A tryptophan on a loop, just ahead of a cysteine and a helix beginning with proline and tyrosine, was the most distinctive residue of this site. The target was a glutaredoxin domain-containing protein from Rhizoctonia solani, and the binder was a 72-residue helical minibinder. Every structure and effect on binding described here was a computational prediction, and none was measured.

Target sequence: MSARGFIILSRHTFTGVRRPPAPQARFIPLAALPFATSSSGLTPFQKSTMSAQQIVEAALKPKEGKKQIVVFSKSWCPYCAKAKSQIEGFKNSLSESEKEQLEVDILELDQRKDGGAIQEYLEEKTNQRTVPNIFIGQKHIGGSSDLQPYTNAKLKEALFAV

Starting binder sequence: DLKELILEIMYEMMDGFMDFAKEELGEDFNFEKFKKKFEKYGKAGFSSKKERKVYLKFKEYMRIWKILDKLV

This is the structural model for those sequences.
Amino acid sequence: MSARGFIILSRHTFTGVRRPPAPQARFIPLAALPFATSSSGLTPFQKSTMSAQQIVEAALKPKEGKKQIVVFSKSWCPYCAKAKSQIEGFKNSLSESEKEQLEVDILELDQRKDGGAIQEYLEEKTNQRTVPNIFIGQKHIGGSSDLQPYTNAKLKEALFAV
Amino acid sequence: DLKELILEIMYEMMDGFMDFAKEELGEDFNFEKFKKKFEKYGKAGFSSKKERKVYLKFKEYMRIWKILDKLV
Repeated sequence: MSARGFIILSRHTFTGVRRPPAPQARFIPLAALPFATSSSGLTPFQKSTMSAQQIVEAALKPKEGKKQIVVFSKSWCPYCAKAKSQIEGFKNSLSESEKEQLEVDILELDQRKDGGAIQEYLEEKTNQRTVPNIFIGQKHIGGSSDLQPYTNAKLKEALFAV
Repeated sequence: DLKELILEIMYEMMDGFMDFAKEELGEDFNFEKFKKKFEKYGKAGFSSKKERKVYLKFKEYMRIWKILDKLV
């Protein structure tokens, strides 16, 4: 819930030269200790990380017979409101048959306790920390400024022609 | 670059507002309800000291947001 805006990229922290995850470290010998305990082998932190990943990937998973738009959002954000308004206009331009196929899923990260973890996973997945973070037909489109050039016809093509 | 830094500041400011509002008014603070009340009643909708603090901070932050938005 901290306001970790993003743009840390600007801190010149990087120019995308992140450290690849290099450390194949070697080992984790202490992990071996659990042979005595054998729980699932995953630490609670790893399960928590997978939970944010699971939430995002489940939201993005194709559903039979459906075309989907997923928006990761914050309820206070005017850019999110702009994107939602554009998507609502697109939805209203569709026939009833097309509306039945369309699913718009909006996750308000500021209203979830795991919102920060989800935002971190989205940044890792897409290189975008900001909201709105928009996916159309499982394709990452970006934010509000990336959605704005899409006409209703282009949105329909992106969702229904594939 | 500078536009990306400005965006970070805008987002951090508003995430901070949400934290402040929850601290003052409770973890069940709902921004959408707050905004509707802000728009419909303005200052008159916020009579307690804590409510007035949140109202004034939001008003200031939205003014700053509008200024910074012109720069990005």

At the start, binder Tyr11, Met14, Met18, Phe31 and Trp65 surrounded that tryptophan, target Trp76. Binder Leu7, Tyr11, Trp65 and Asp69 lay against target Tyr79, and binder Asp15 formed a salt bridge with target Lys74. In each round a script applied edits to the parent sequence, the best design up to that point. All edited positions belonged to the binder.

## Round 1: positions 31 and 65

Under phenylalanine 31 to tyrosine and tryptophan 65 to tyrosine, predicted binding was severely impaired. Phe31, on helix 2, had rested against target Ser75 and Trp76, while Trp65, on helix 3, had spanned target Trp76, Pro78 and Tyr79. The variant could not be placed reliably. An added hydroxyl or a smaller ring may have spoiled this largely nonpolar fit, and the starting sequence remained the parent.

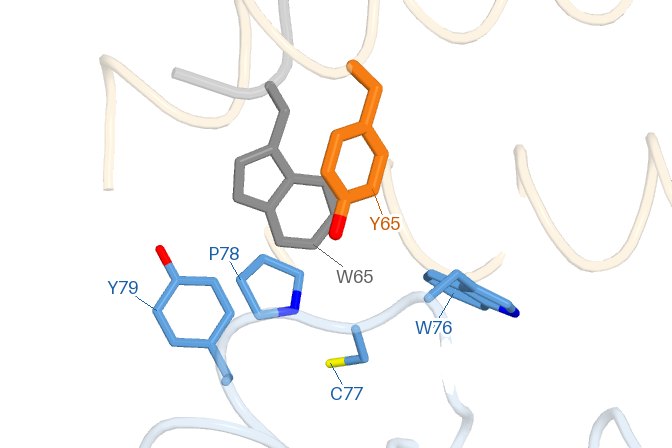
Tryptophan 65 to tyrosine near target Trp76, Pro78 and Tyr79, with the old side chain gray, the new one orange and target residues blue. The close-ups each come from a single predicted structure, whose polar contacts are dashed; a bond that most other predictions lack is treated as absent in the text.

## Round 2: positions 4 and 11

The predicted outcome of glutamate 4 to glutamine and tyrosine 11 to methionine, both on helix 1, was an improvement. Tyr11 had contacted target Trp76, Tyr79, Thr130 and Val131, hydrogen bonding to the Val131 backbone. Met11 gave up Val131, kept the others and added target Cys77, perhaps because a flexible chain fitted more easily than a ring. Gln4 grazed target Thr130, where Glu4 had made no lasting contact.

The binder also shifted, taking its Phe31 off target Ser75 and its Glu32 away from the like charge of target Glu108. Neither edit could be credited alone, and both entered the parent sequence.

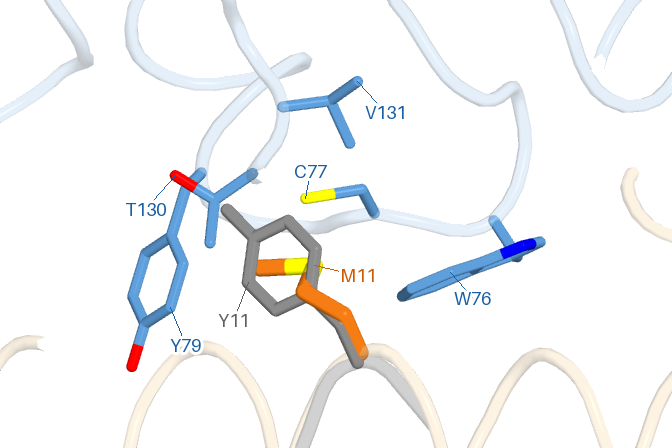
Tyrosine 11 to methionine among target Trp76, Cys77, Tyr79, Thr130 and Val131, with the old binder laid onto the new pose.

## Round 3: positions 8 and 69

With glutamate 8 to arginine and aspartate 69 to proline applied, binding was expected to fall sharply. Glu8, on helix 1, had brushed target Arg129 and Thr130, and Asp69, on helix 3, had hydrogen bonded to target Tyr79. No dependable complex emerged. Arginine may have repelled Arg129, while proline could not supply that side-chain bond and tends to break helices. Both edits were dropped.

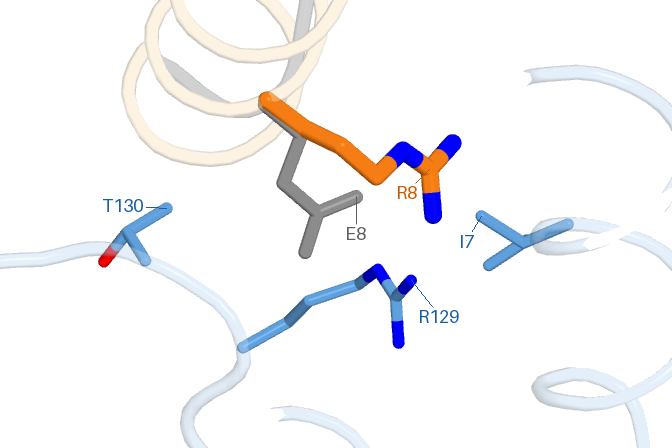
Glutamate 8 to arginine near target Ile7, Arg129 and Thr130, laid onto the earlier pose.

## Round 4: positions 31 and 69

The modelled interface for phenylalanine 31 to glutamine and aspartate 69 to histidine was far worse than that of the parent sequence. Phe31 had offered a nonpolar ring to target Trp76, and Asp69 a compact hydrogen-bond acceptor to target Tyr79. With both replaced, the binder's position became uncertain. Either change could have been responsible, and neither was kept.

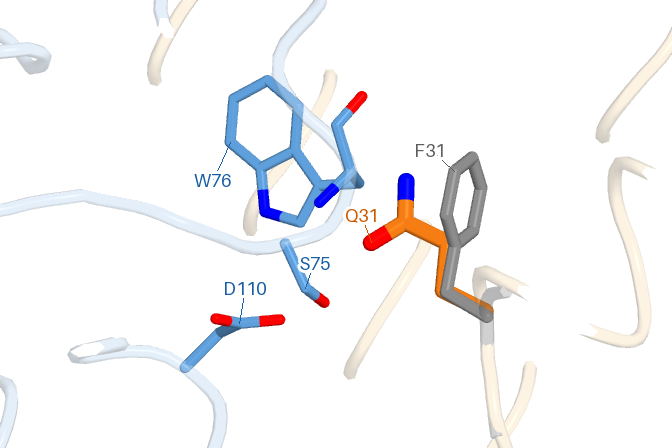
Phenylalanine 31 to glutamine near target Ser75, Trp76 and Asp110, laid onto the earlier pose.

## Round 5: positions 8 and 69

Under glutamate 8 to aspartate and aspartate 69 to glutamate, computed binding was greatly impaired, and no trustworthy arrangement was found. Both charges were preserved, which suggested that length mattered: Asp8 may have fallen short of target Arg129, or Glu69 may have overshot target Tyr79. The parent sequence stood.

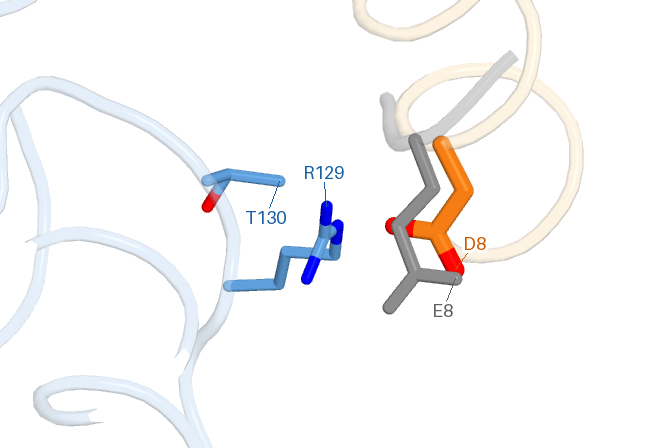
Glutamate 8 to aspartate beside target Arg129 and Thr130.

## Round 6: positions 11 and 69

For engagement of the target, the predicted outcome of methionine 11 to phenylalanine and aspartate 69 to phenylalanine was a large loss. Met11 had nestled among target Trp76, Cys77, Tyr79 and Thr130, but the variant had no credible placement. Tyrosine had been accommodated at position 11 earlier, so a ring there was an incomplete explanation, and losing the hydrogen bond from Asp69 to target Tyr79 may have contributed. The pair was discarded.

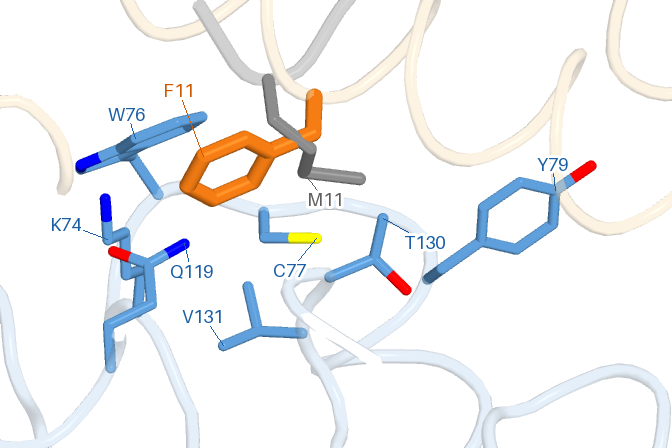
Methionine 11 to phenylalanine among target Trp76, Cys77, Tyr79 and Thr130.

## Round 7: positions 12 and 32

With glutamate 12 to aspartate and glutamate 32 to glutamine applied, binding was predicted to rise. On helix 1, Glu12 had only skimmed target Ile7, whereas Asp12 formed salt bridges with target Arg4 and Arg129 as the binder repositioned. On helix 2, a faint contact from Glu32 to target Ser75 became a hydrogen bond from Gln32 to that residue's backbone.

The shorter acid apparently presented its charge better, and an amide can donate a hydrogen bond where a carboxylate cannot. Either or both may have helped, and both joined the parent sequence.

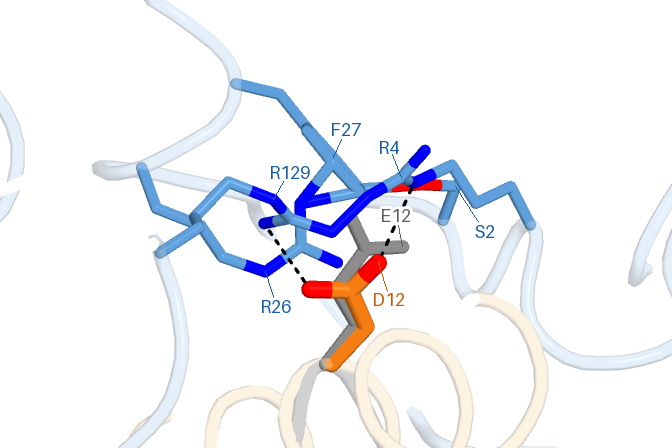
Glutamate 12 to aspartate near target Arg4 and Arg129, with the old binder laid onto the new pose.

## Round 8: positions 20 and 31

The interface for phenylalanine 20 to isoleucine and phenylalanine 31 to lysine was predicted to be much poorer than the parent's. Position 20, on helix 1, had no consistent target contact either way. Lys31 hardly reached target Trp76, which Phe31 had covered, and binder Trp65 also lost Trp76 as the complex rearranged. A charged chain was probably a poor substitute for the ring, and the edits were set aside.

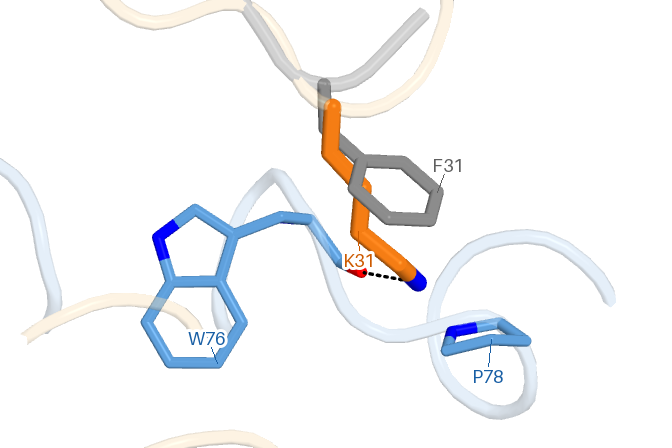
Phenylalanine 31 to lysine near target Trp76 and Pro78, with the old binder laid onto the new pose.

## Round 9: positions 19 and 20

Under aspartate 19 to glutamate and phenylalanine 20 to proline, modelled binding was impaired. Neither helix 1 position engaged the target steadily before or after, although the binder moved and its Glu8 gained contact with target Thr130. The contacts did not explain the loss; proline may have distorted the helix. The parent sequence was retained.

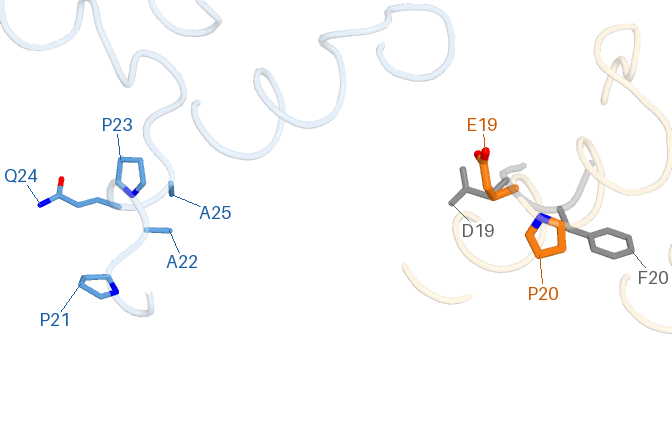
Aspartate 19 to glutamate and phenylalanine 20 to proline, with target Pro21 through Ala25.

## Round 10: positions 17 and 69

The computed outcome of phenylalanine 17 to tyrosine and aspartate 69 to phenylalanine was a heavy loss, with no reliable complex. Phe17, on helix 1, had made no stable target contact, whereas Asp69 had bonded to target Tyr79. The echo of round 6 cast suspicion on Phe69, which cannot form that bond, though Tyr17 could have disturbed the binder's fold. Neither edit was adopted.

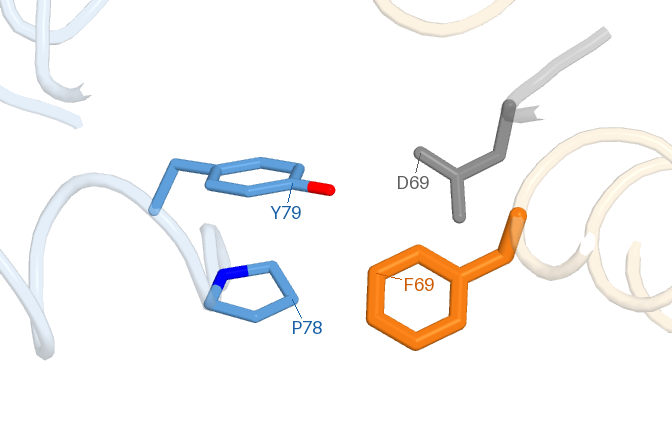
Aspartate 69 to phenylalanine beside target Pro78 and Tyr79.

## Round 11: positions 4 and 14

With glutamine 4 to asparagine and methionine 14 to tryptophan, both on helix 1, binding was expected to drop steeply. Asn4 lacked the light touch of Gln4 on target Thr130. Trp14 still met target Trp76, as Met14 had, but the binder shifted, separating its Met11 from target Tyr79 and its Trp65 from Trp76. The bulky ring may have displaced its neighbors, and the pair was rejected.

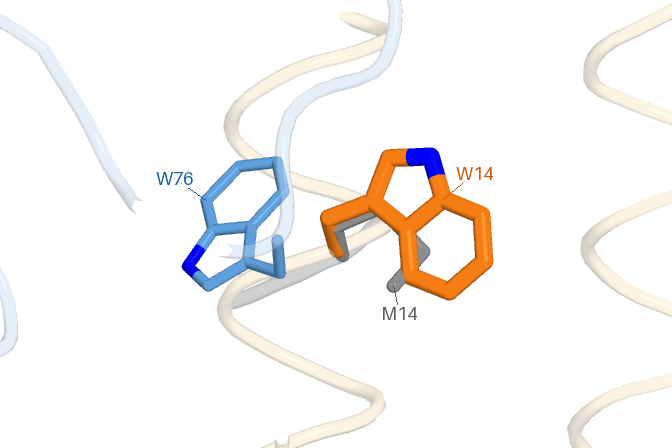
Methionine 14 to tryptophan against target Trp76, with the old binder laid onto the new pose.

## Round 12: positions 7 and 12

The predicted interface for leucine 7 to methionine and aspartate 12 to glutamate was worse than that of the parent sequence. Met7, on helix 1, maintained the contact of Leu7 with target Tyr79. In the altered pose, however, Glu12 lost the salt bridges to target Arg4 and Arg129. As in round 7, the shorter acid seemed to fit better, although Met7 was not ruled out as a cause. The parent was unchanged.

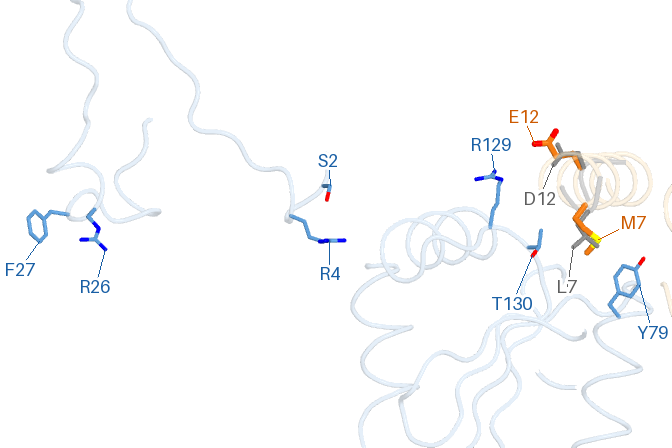
Aspartate 12 to glutamate and leucine 7 to methionine, with target Arg4, Tyr79 and Arg129.

## Round 13: positions 8 and 12

Under glutamate 8 to alanine and aspartate 12 to tyrosine, expected binding was badly impaired. Glu8 had lain along target Arg129, and Asp12 had paired with target Arg4 and Arg129. After the binder moved, Ala8 merely grazed target Thr130, and Tyr12 scarcely reached Arg129. Removing both acids probably left this basic patch without a partner, and the edits were abandoned.

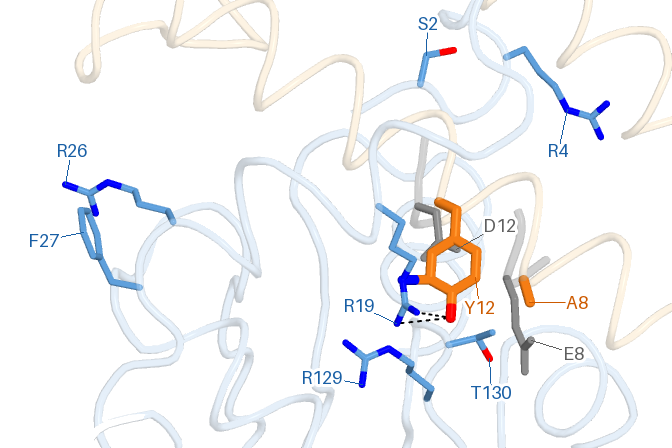
Aspartate 12 to tyrosine and glutamate 8 to alanine, with target Arg4, Arg129 and Thr130.

## Round 14: positions 11 and 68

The modelled outcome of methionine 11 to lysine and leucine 68 to phenylalanine was a major loss, and the binder could not be positioned with confidence. Leu68, on helix 3, had no regular target contact, but Met11 had sat among target Trp76, Cys77, Tyr79 and Thr130. Burying a charge there was plausibly costly, though Phe68 might also have upset helix packing. Neither was carried forward.

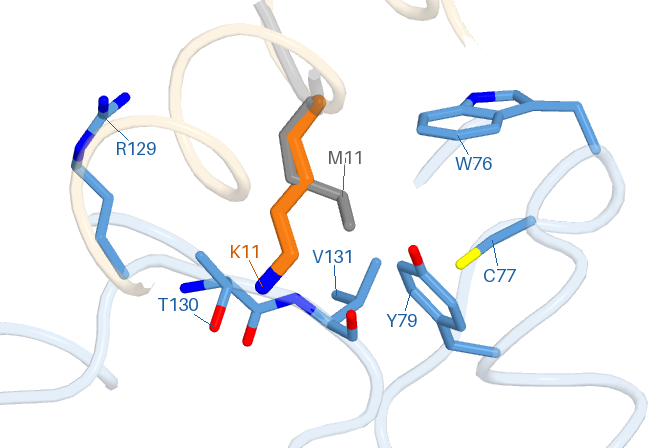
Methionine 11 to lysine among target Trp76, Cys77, Tyr79 and Thr130, laid onto the earlier pose.

## Round 15: positions 7 and 8

With leucine 7 to valine and glutamate 8 to lysine applied, binding was computed to decline greatly. Val7 left target Tyr79 and only brushed target Thr130, while Lys8 lost the contact of Glu8 with target Arg129. The accompanying movement parted binder Met11 from Thr130 and binder Asp12 from Arg129. Valine may have been too short and lysine repelled by the arginine, and the parent sequence stayed.

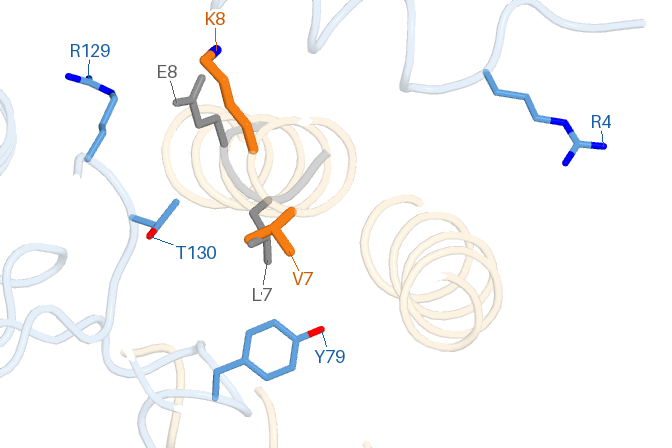
Glutamate 8 to lysine and leucine 7 to valine, with target Arg4, Tyr79, Arg129 and Thr130.

## Round 16: positions 14 and 60

The interface for methionine 14 to isoleucine and glutamate 60 to isoleucine was modelled as far inferior to the parent's. Position 60, on helix 3, made no persistent target contact in either form. Ile14 kept target Trp76 and added target Lys74 and Cys77, while binder Met18 reached target Asp110 and binder Phe31 regained target Ser75.

However, binder Met11 lost target Trp76 and Tyr79, and binder Asp12 lost its bridge to target Arg129. The branched isoleucine may have tilted the binder, trading valuable contacts for lesser ones. Both edits were dropped.

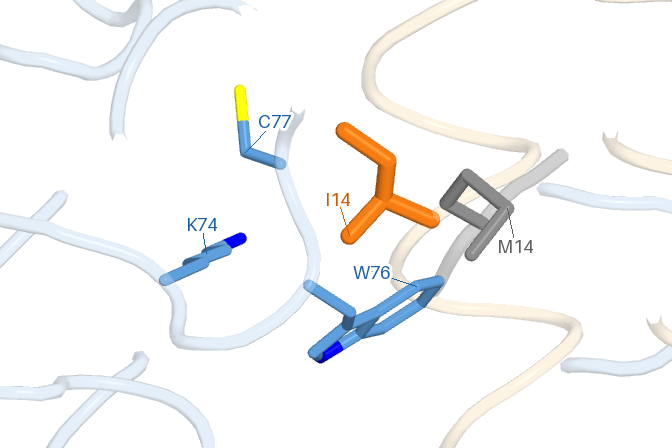
Methionine 14 to isoleucine near target Lys74, Trp76 and Cys77, with the old binder laid onto the new pose.

## Round 17: positions 8 and 60

Under glutamate 8 to tyrosine and glutamate 60 to tryptophan, predicted binding was impaired. Tyr8 leaned on target Arg129 as Glu8 had, and Trp60 found no steady partner on the target. The binder nevertheless shifted, breaking the salt bridge from its Asp12 to Arg129. A ring apparently replaced the contact of Glu8 without its electrostatic benefit, and the parent sequence was kept.

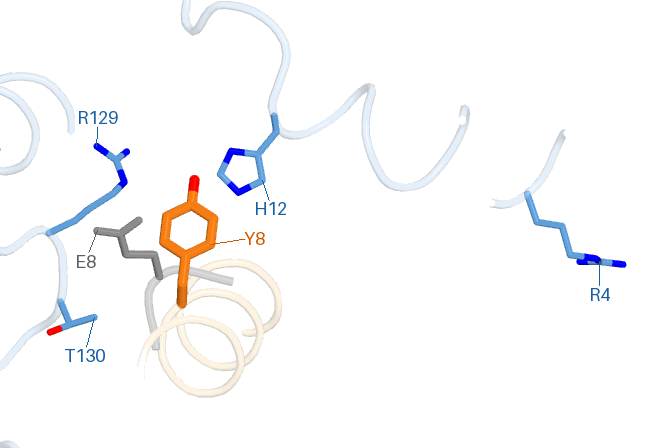
Glutamate 8 to tyrosine near target Arg4, Arg129 and Thr130.

## Round 18: positions 10 and 60

The predicted outcome of methionine 10 to glutamine and glutamate 60 to lysine was an improvement. Met10, on helix 1, had rested against target Tyr79. Gln10 preserved that contact and added a hydrogen bond, as suits an amide beside a tyrosine. In the adjusted pose, binder Met11 exchanged Tyr79 for target Gln119 and Arg129, and binder Glu8 gained target Thr130.

Lys60, like Glu60, had no lasting target contact, but an indirect contribution could not be excluded. Both edits were carried forward.

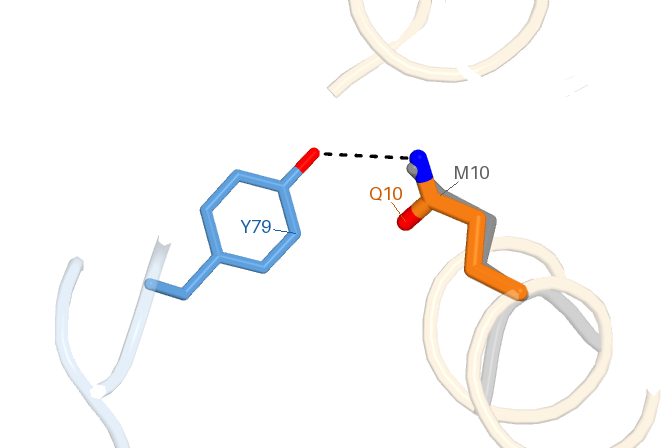
Methionine 10 to glutamine beside target Tyr79, with the old binder laid onto the new pose.

## The final design

The round 18 design was the best overall, with a confidently modelled interface and predicted binding far better than at the start. Its changes were Gln4, Gln10, Met11, Asp12, Gln32 and Lys60.

Final binder sequence: DLKQLILEIQMDMMDGFMDFAKEELGEDFNFQKFKKKFEKYGKAGFSSKKERKVYLKFKKYMRIWKILDKLV

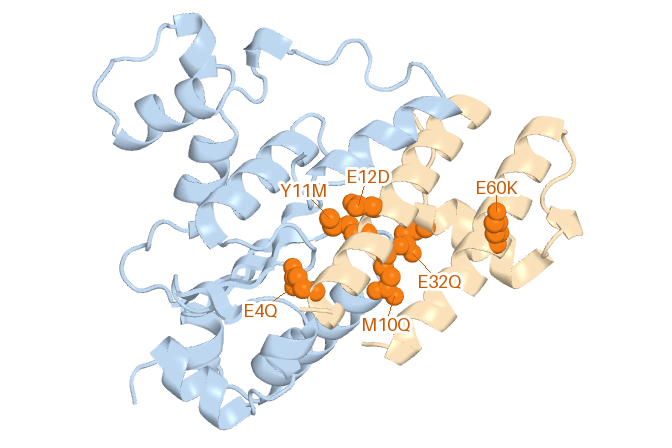
The whole final complex, with the target pale blue, the binder pale orange and side chains that differ from the start as orange spheres.

## What the predictions favored

The predictions favored a nonpolar enclosure for target Trp76, built from flexible methionines at binder positions 11, 14 and 18 and the rings of Phe31 and Trp65. Target Tyr79 was best served by nonpolar contact from binder Leu7 and Trp65, together with hydrogen bonds from binder Gln10 and Asp69.

Around this center, they favored acids facing the target's basic residues. In the final model, binder Glu8 paired with target Arg4, binder Asp12 with target Arg129, and binder Asp15 with target Lys74. Binder Gln32 supplied a neutral amide for the backbone of target Ser75.

The designs predicted to fare worse suggested avoiding positive charge at binder positions 8, 11 and 31, bulk or branching at 14, a shorter chain at 7, a longer one at 12, and proline within the helices. Every variant that replaced Glu8, Phe31 or Asp69 also fell behind its parent. Because edits always came in pairs, each of these preferences remained an inference.